How do you cover an exposed hydrophobic patch while satisfying the charges around it? That is the problem at this largely helical site on shikimate kinase from Methanococcoides, where leucines, isoleucines and aromatic rings lie beside lysine and glutamate.

Target sequence: MNITLIGMSGAGKSTIGKQLAKKLGYKFIDIDDLIRAKIGTGLQTFIDTYGDDEFIGLEEQIVIGLHSMDDHIIATGGSIVYSETAIRHLKDISTIVYLDVPFIRIAQRISPSQRGLVGFKDKGLRDLYNDRKKLYEHYMDIRIKIKKGETKRDIVERIIALCPDDVSTSRSV

The starting design, an 83-residue helical minibinder: DVEDQIKLSITYPLLSIAYRRLAASGVGSGDERLRRAGRYLERYERYVETGKMSPEEIRELEREMAAALAILERRLREIERAQ

Predicted structure:
Amino acid sequence: MNITLIGMSGAGKSTIGKQLAKKLGYKFIDIDDLIRAKIGTGLQTFIDTYGDDEFIGLEEQIVIGLHSMDDHIIATGGSIVYSETAIRHLKDISTIVYLDVPFIRIAQRISPSQRGLVGFKDKGLRDLYNDRKKLYEHYMDIRIKIKKGETKRDIVERIIALCPDDVSTSRSV
Amino acid sequence: DVEDQIKLSITYPLLSIAYRRLAASGVGSGDERLRRAGRYLERYERYVETGKMSPEEIRELEREMAAALAILERRLREIERAQ
Repeated sequence: MNITLIGMSGAGKSTIGKQLAKKLGYKFIDIDDLIRAKIGTGLQTFIDTYGDDEFIGLEEQIVIGLHSMDDHIIATGGSIVYSETAIRHLKDISTIVYLDVPFIRIAQRISPSQRGLVGFKDKGLRDLYNDRKKLYEHYMDIRIKIKKGETKRDIVERIIALCPDDVSTSRSV
Repeated sequence: DVEDQIKLSITYPLLSIAYRRLAASGVGSGDERLRRAGRYLERYERYVETGKMSPEEIRELEREMAAALAILERRLREIERAQ
């Protein structure tokens, strides 16, 4: 089984994903970290240079190239939900977990110059958060609403409890 | 190997972007390095659609695409610097 983490930049996808992978004995990949390592610049610099569509297309191409994988935690960029092709592929290969973090926590963690935020030039962070939340909720299989005072360990344990090895729990509607 | 697969899947779109931008900048279609990059892109696209590649072939294609990418990116930086 593979698990994909979606949510805003600053939601803790990479940090939570690494701990989740360690706990499960799974491998961990972060799509945006792989892009950063390859391009040698910040993601916002790429978006400023090449545009939103090129960045979305880049993430899409990487995601659709993922096949024949098992026991992986996949952390995605906050904008992956703008590619229907990418997100459908992720649904085919994994369980999609939405890390639902309150706006104030996202706002405290994000520096515009340090984040690849598609659409950042056209709208403020609040509007971006609200628009993306609708998409995350639309595509998610499981919501993890992050609670005040909850540790990363607590969050990982909740993910494991809701993403059991027993797939029949999600099928018994 | 999933790791080799991932490396290849990252290099492909980056090379595709560099290829399209350099072609749009007026570099002639006869440029051997541009034509070679195009052939690597086509080989990957065929692999995704229809074919299998051995782990060794995946690694070799990624190496060749990464080398081509470095060449095209260097030329793009030269053009951008002249602007």

All structures and outcomes here are computed rather than measured, with each change judged by how a structure prediction model rates the interface. Every replacement is made in the binder, starting from the best design so far, called the parent sequence.

## Variant 1

Problem: How would binding shift with serine 9 to alanine, arginine 21 to glutamate and tyrosine 47 to arginine? In helix 1, Ser9 meets target Gly65 and Arg21 meets target Tyr50; in helix 2, Tyr47 grazes target His67.

Solution: It would likely weaken. The model cannot place this binder confidently, and no single replacement can be blamed.

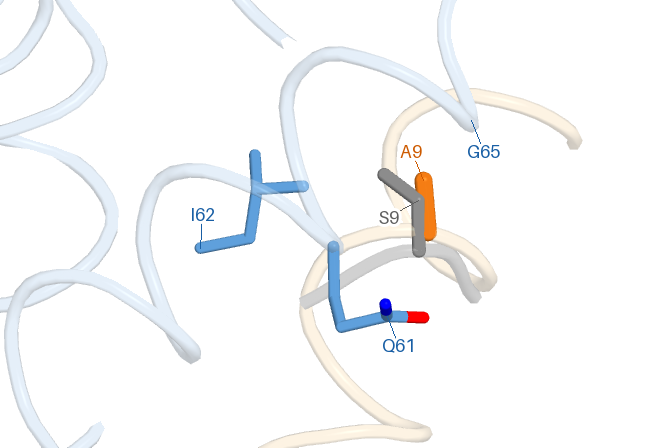
Serine 9 to alanine (old side chain gray, new orange) beside target Gln61, Ile62 and Gly65 (blue). These views use one predicted model apiece and draw its polar contacts as dashes; a bond that most other predictions lack is treated as absent in the text.

## Variant 2

Problem: Is combining tyrosine 12 to glutamine, leucine 14 to tryptophan and isoleucine 17 to leucine an improvement? Along helix 1, Tyr12 contacts target Gln61, Leu14 rests against target Lys38, Ile39 and Leu58, and Ile17 brushes target Phe46, Tyr50 and Glu54.

Solution: No, it is predicted to be a large step backward, with no reliable placement. Tryptophan may crowd the space leucine filled, though the other replacements could contribute.

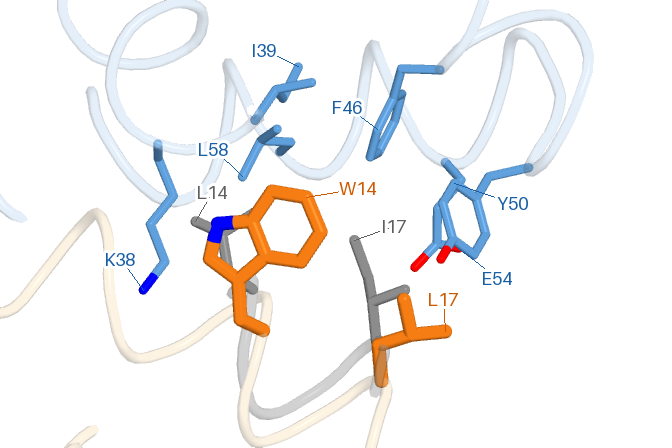
Leucine 14 to tryptophan and isoleucine 17 to leucine, with target Lys38, Ile39, Phe46, Tyr50, Glu54 and Leu58.

## Variant 3

Problem: With isoleucine 10 to leucine and tyrosine 44 to phenylalanine, would binding get stronger? Ile10 sits among target Leu34, Lys38 and Ile62, while Tyr44 in helix 2 skims target Gly65.

Solution: No, predicted binding weakens sharply, and the docking becomes uncertain. Both replacements are conservative, but Ile10 is more engaged, so its branching may matter.

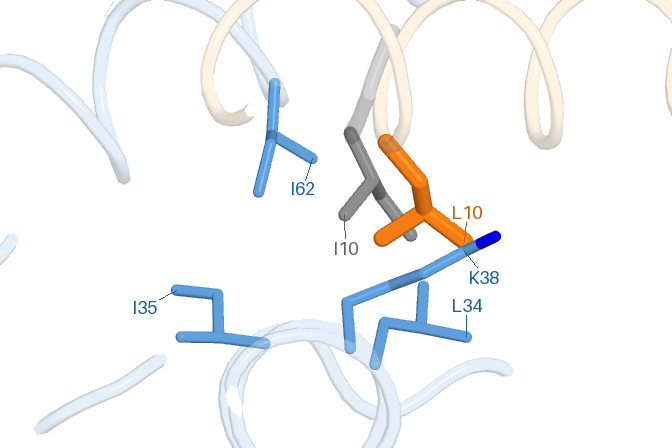
Isoleucine 10 to leucine, with target Leu34, Ile35, Lys38 and Ile62.

## Variant 4

Problem: What is the expected affinity change for glutamine 5 to histidine, tyrosine 44 to asparagine and tyrosine 47 to tryptophan? Gln5 and Tyr47 lightly touch target His67, and Tyr44 just reaches target Gly65.

Solution: A large predicted decrease, with no dependable bound structure. Such light contacts do not explain the loss.

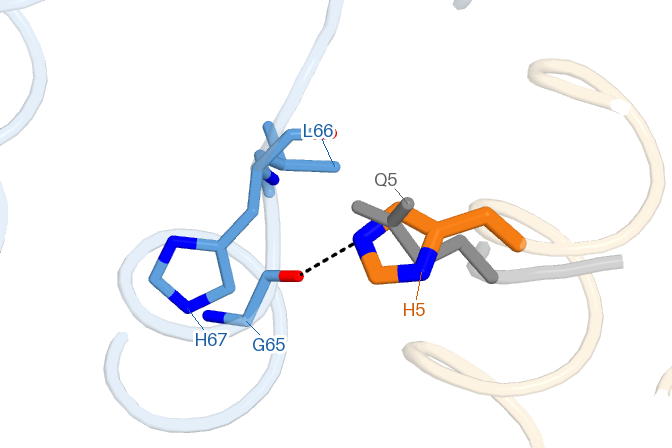
Glutamine 5 to histidine, with target Gly65, Leu66 and His67.

## Variant 5

Problem: Should we expect leucine 14 to alanine, arginine 21 to glutamine and alanine 66 to proline to leave binding intact? Leu14 contacts target Lys38, Ile39 and Leu58, Arg21 meets target Tyr50, and Ala66 in helix 3 grazes target Lys38.

Solution: Expect a change, much for the worse. The binder's position is unresolved; plausibly alanine gives up hydrophobic contact while proline disturbs helix 3.

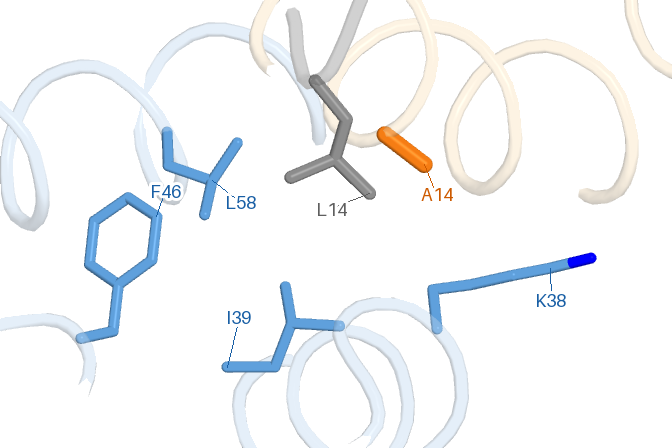
Leucine 14 to alanine, with target Lys38, Ile39, Phe46 and Leu58.

## Variant 6

Problem: How would binding shift with isoleucine 10 to asparagine alone? Ile10 nestles against target Leu34, Lys38 and Ile62.

Solution: It would likely weaken greatly, and no convincing complex emerges. Asparagine's amide needs hydrogen-bond partners, which this mostly hydrocarbon patch probably cannot supply.

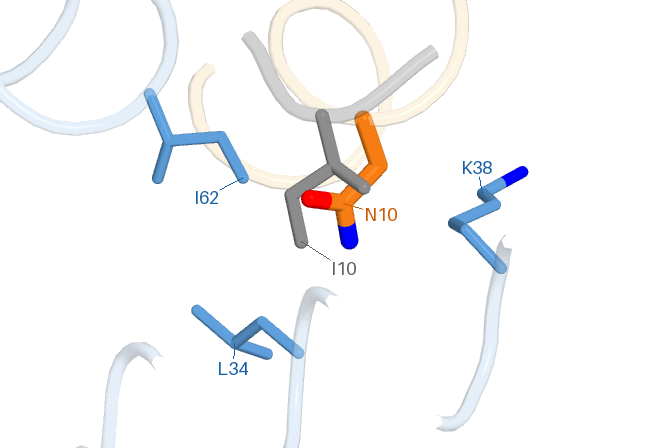
Isoleucine 10 to asparagine, with target Leu34, Lys38 and Ile62.

## Variant 7

Problem: Does serine 9 to methionine improve on the parent sequence? Ser9 lies against target Gly65.

Solution: No, the prediction is a step backward, with uncertain placement. Glycine lets a neighboring helix approach closely, so a long side chain may lack room.

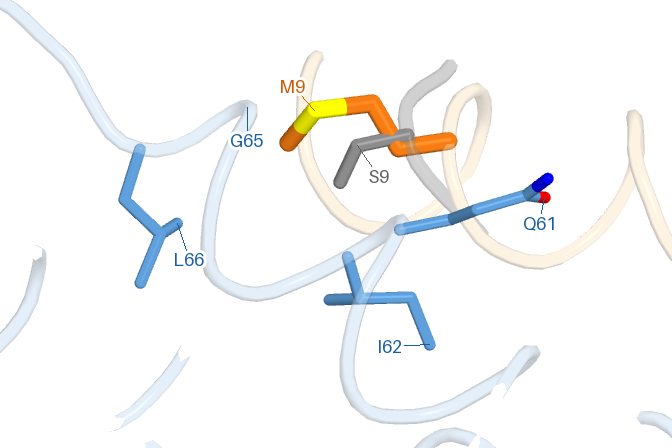
Serine 9 to methionine, with target Gln61, Ile62, Gly65 and Leu66.

## Variant 8

Problem: With isoleucine 6 to leucine, glutamate 62 to arginine and alanine 66 to proline, would binding get stronger? Ile6 contacts target Ile29. From helix 3, Glu62 forms a salt bridge with target Lys38, which Ala66 brushes.

Solution: No, modelled binding is far weaker, and the new contacts cannot be trusted. Arginine could repel the lysine and proline could bend the helix, but neither effect is isolated.

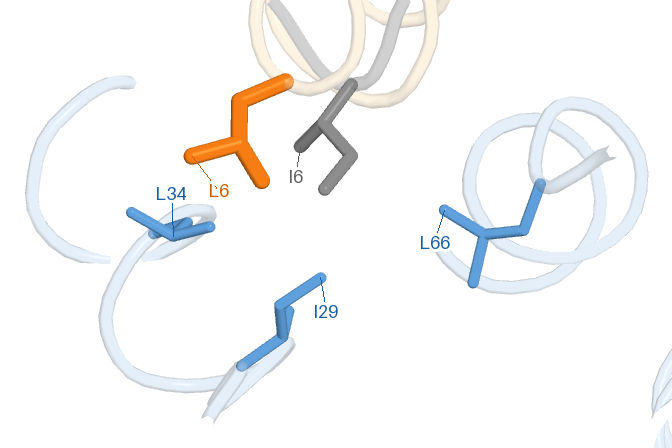
Isoleucine 6 to leucine, with target Ile29, Leu34 and Leu66.

## Variant 9

Problem: What is the expected affinity change for isoleucine 17 to proline? Ile17 lightly touches target Phe46, Tyr50 and Glu54.

Solution: A steep predicted decrease, without a clear binding arrangement. Proline lacks the backbone amide hydrogen that helices rely on, so it probably distorts the main binding helix.

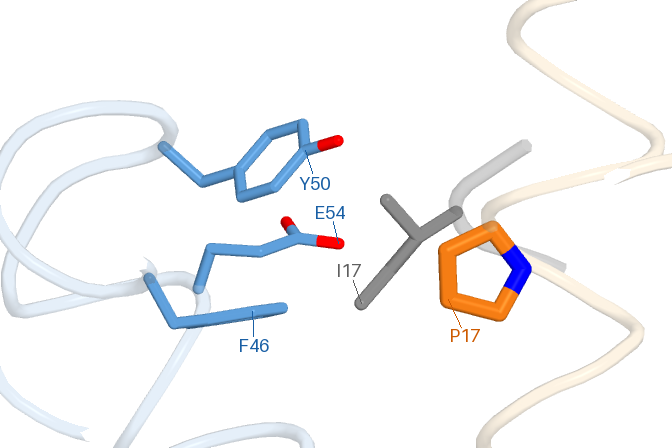
Isoleucine 17 to proline, with target Phe46, Tyr50 and Glu54.

## Variant 10

Problem: Should serine 9 to valine and arginine 20 to histidine leave binding intact, or change it? Ser9 meets target Gly65, and Arg20 forms a salt bridge with target Glu54.

Solution: Predicted binding changes greatly for the worse, and the model is unsure where the binder sits. Histidine, shorter and mostly neutral, would likely lose the bridge, while valine may crowd position 9.

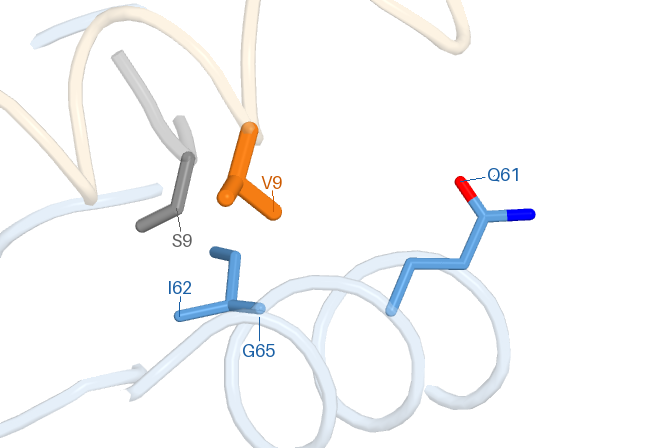
Serine 9 to valine, with target Gln61, Ile62 and Gly65.

## Variant 11

Problem: How would binding shift with lysine 7 to glutamate? In the parent sequence, still the starting design, this helix 1 lysine has no consistent target partner.

Solution: It would probably strengthen. Glu7 forms a salt bridge with target Lys38, suggesting that attraction replaces repulsion between two lysines. This becomes the parent sequence.

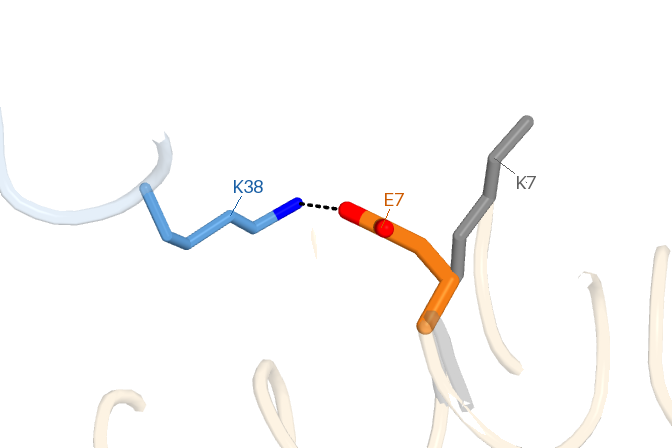
Lysine 7 to glutamate, with target Lys38.

## Variant 12

Problem: Is combining glutamate 3 to valine, serine 9 to alanine and proline 13 to valine an improvement? Glu3 grazes target Lys27, Ser9 meets target Gly65, and Pro13 rests on target Leu58 and Gln61.

Solution: Yes, a large predicted improvement, and all three carry forward. Val3 makes no lasting contact, Ala9 meets target Ile62, and Val13 keeps proline's partners. Binder Ile6 shifts from target Ile29 to Leu34 and Ile62, binder Ile10 trades target Leu34 for Ile35, and binder Glu7 loses its salt bridge.

Removing proline and adding helix-friendly alanine may let helix 1 seat better, though the credit cannot be divided. Ala9 also appeared in variant 1, so a losing combination need not condemn each member.

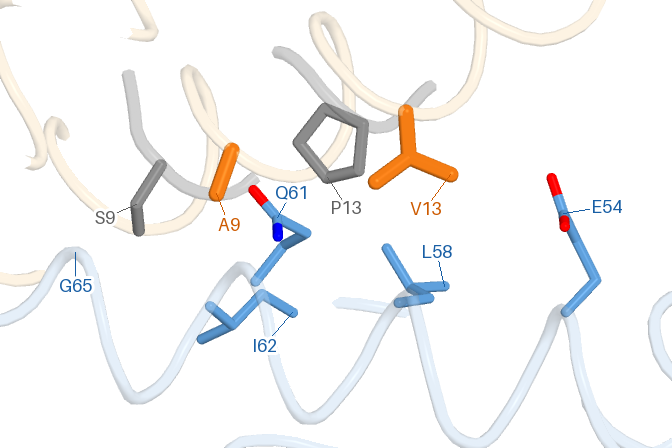
Proline 13 to valine and serine 9 to alanine, with target Glu54, Leu58, Gln61, Ile62 and Gly65.

## Variant 13

Problem: With glutamate 32 to proline and glutamate 62 to aspartate, would binding get stronger? Glu32 in helix 2 has no regular target partner; Glu62 pairs with target Lys38.

Solution: Yes, it is predicted to strengthen, and both join the parent sequence. Asp62 keeps the salt bridge, binder Thr11 gains a hydrogen bond to the same lysine, and binder Ile17 settles against target Phe46. The shorter acid may position the lysine better, or proline may steady the start of helix 2.

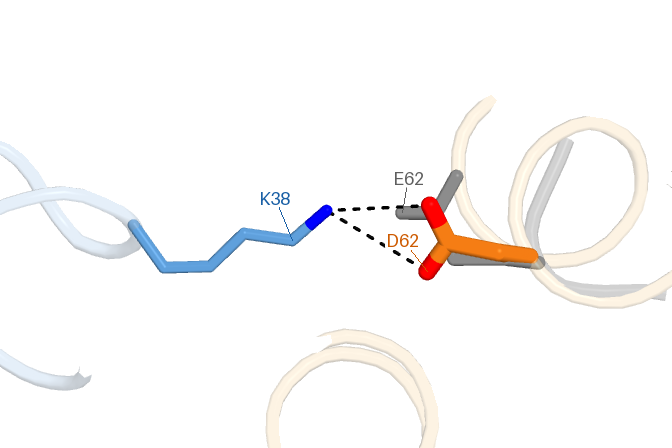
Glutamate 62 to aspartate, with target Lys38.

## Variant 14

Problem: What is the expected affinity change for serine 54 to threonine? This loop residue makes no persistent target contact.

Solution: None to speak of is predicted. Thr54 also stays off the interface, which probably makes its extra methyl group irrelevant. The parent sequence stands.

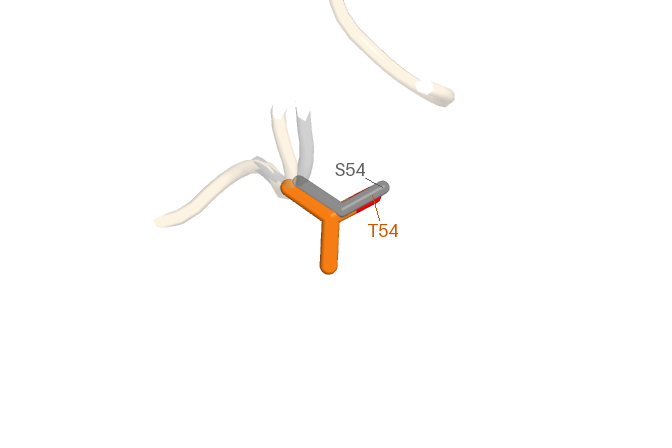
Serine 54 to threonine, with no target residue close enough to draw.

## Variant 15

Problem: Should arginine 33 to aspartate and glutamate 60 to arginine leave binding intact? These residues, in helices 2 and 3, lack stable target contacts.

Solution: The model predicts binding stays about the same. Neither new residue engages the target, likely explaining why two charge reversals are tolerated. Neither is kept.

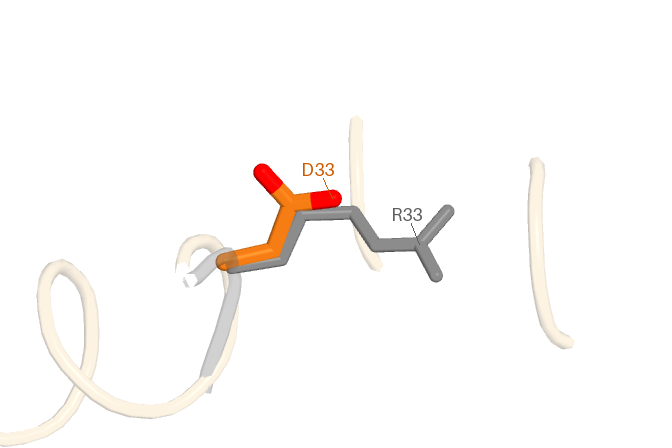
Arginine 33 to aspartate, with no target residue near enough to show.

## Variant 16

Problem: How would binding shift with isoleucine 17 to phenylalanine and valine 48 to leucine? Ile17 lies against target Phe46, Tyr50 and Glu54. Val48, in helix 2, contacts target Ile64 and makes a backbone hydrogen bond to target His67.

Solution: It would likely weaken a great deal. Phe17 keeps the same neighbors, but Leu48 only skims target Gln61, Ile64 and Gly65, without the hydrogen bond, and binder Tyr12 loses target Gln61. Either larger side chain might prop the surfaces apart.

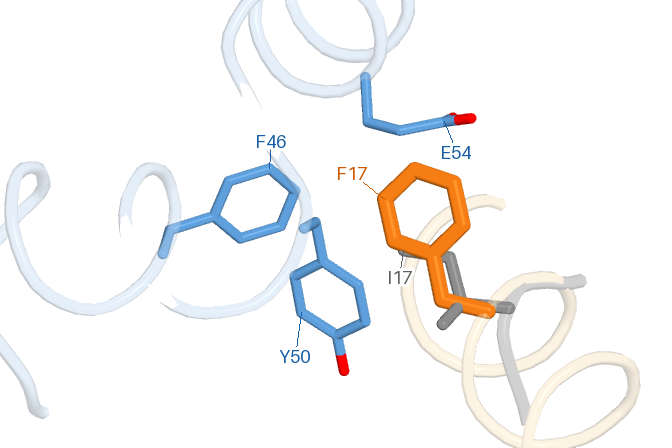
Isoleucine 17 to phenylalanine, with target Phe46, Tyr50 and Glu54.

## Variant 17

Problem: Does alanine 9 to valine improve on the parent sequence? Ala9 sits against target Ile62.

Solution: No, it is a predicted step backward. Val9 touches target Gln61 and Ile62, and binder Ile10, Leu14 and Arg21 gain target Leu34, Phe46 and Tyr50, respectively. However, binder Val2 loses target His72, binder Tyr12 loses target Gln61, and binder Gln5 loses its hydrogen bond to the backbone of target His67. The added bulk may tilt helix 1, lifting its first turns away.

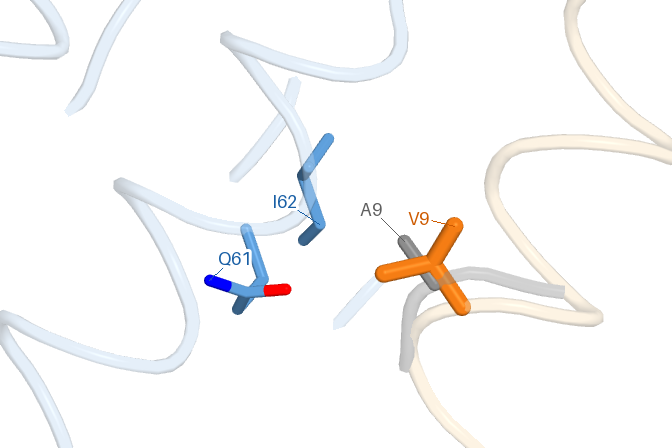
Alanine 9 to valine, with target Gln61 and Ile62.

## What this target wants

The best design overall is variant 13, whose interface is confidently modelled and whose predicted binding is far better than the starting design's. It carries glutamate 3 to valine, lysine 7 to glutamate, serine 9 to alanine, proline 13 to valine, glutamate 32 to proline and glutamate 62 to aspartate.

Final sequence: DVVDQIELAITYVLLSIAYRRLAASGVGSGDPRLRRAGRYLERYERYVETGKMSPEEIRELDREMAAALAILERRLREIERAQ

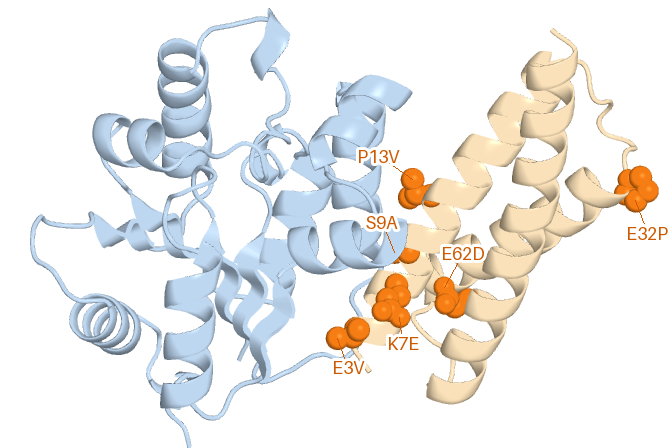
The final complex, with the target pale blue, the binder pale orange and side chains that differ from the start as orange spheres.

The predictions favor an unbroken helix 1 with an aliphatic face. At its center, binder Ile10 meets target Ile35, Lys38, Leu58 and Ile62. Binder Val2, Ile6, Val13, Leu14 and Ile17 extend that stripe, and Val48 supports it from helix 2 against target Ile64. Position 9 does best small, as alanine.

The favored design also answers the target's polar groups. Binder Asp62 and Thr11 hold target Lys38, binder Arg20 pairs with target Glu54, and binder Gln5 and Val48 hydrogen-bond with target His67. Glutamate is preferred to lysine at position 7, although its salt bridge does not persist.

The predictions argue most directly against asparagine at position 10, methionine or valine at 9, and proline at 17. With less certainty, since these came in combinations, they also discourage resizing Leu14, enlarging Ile17 or Val48, and giving up either salt bridge.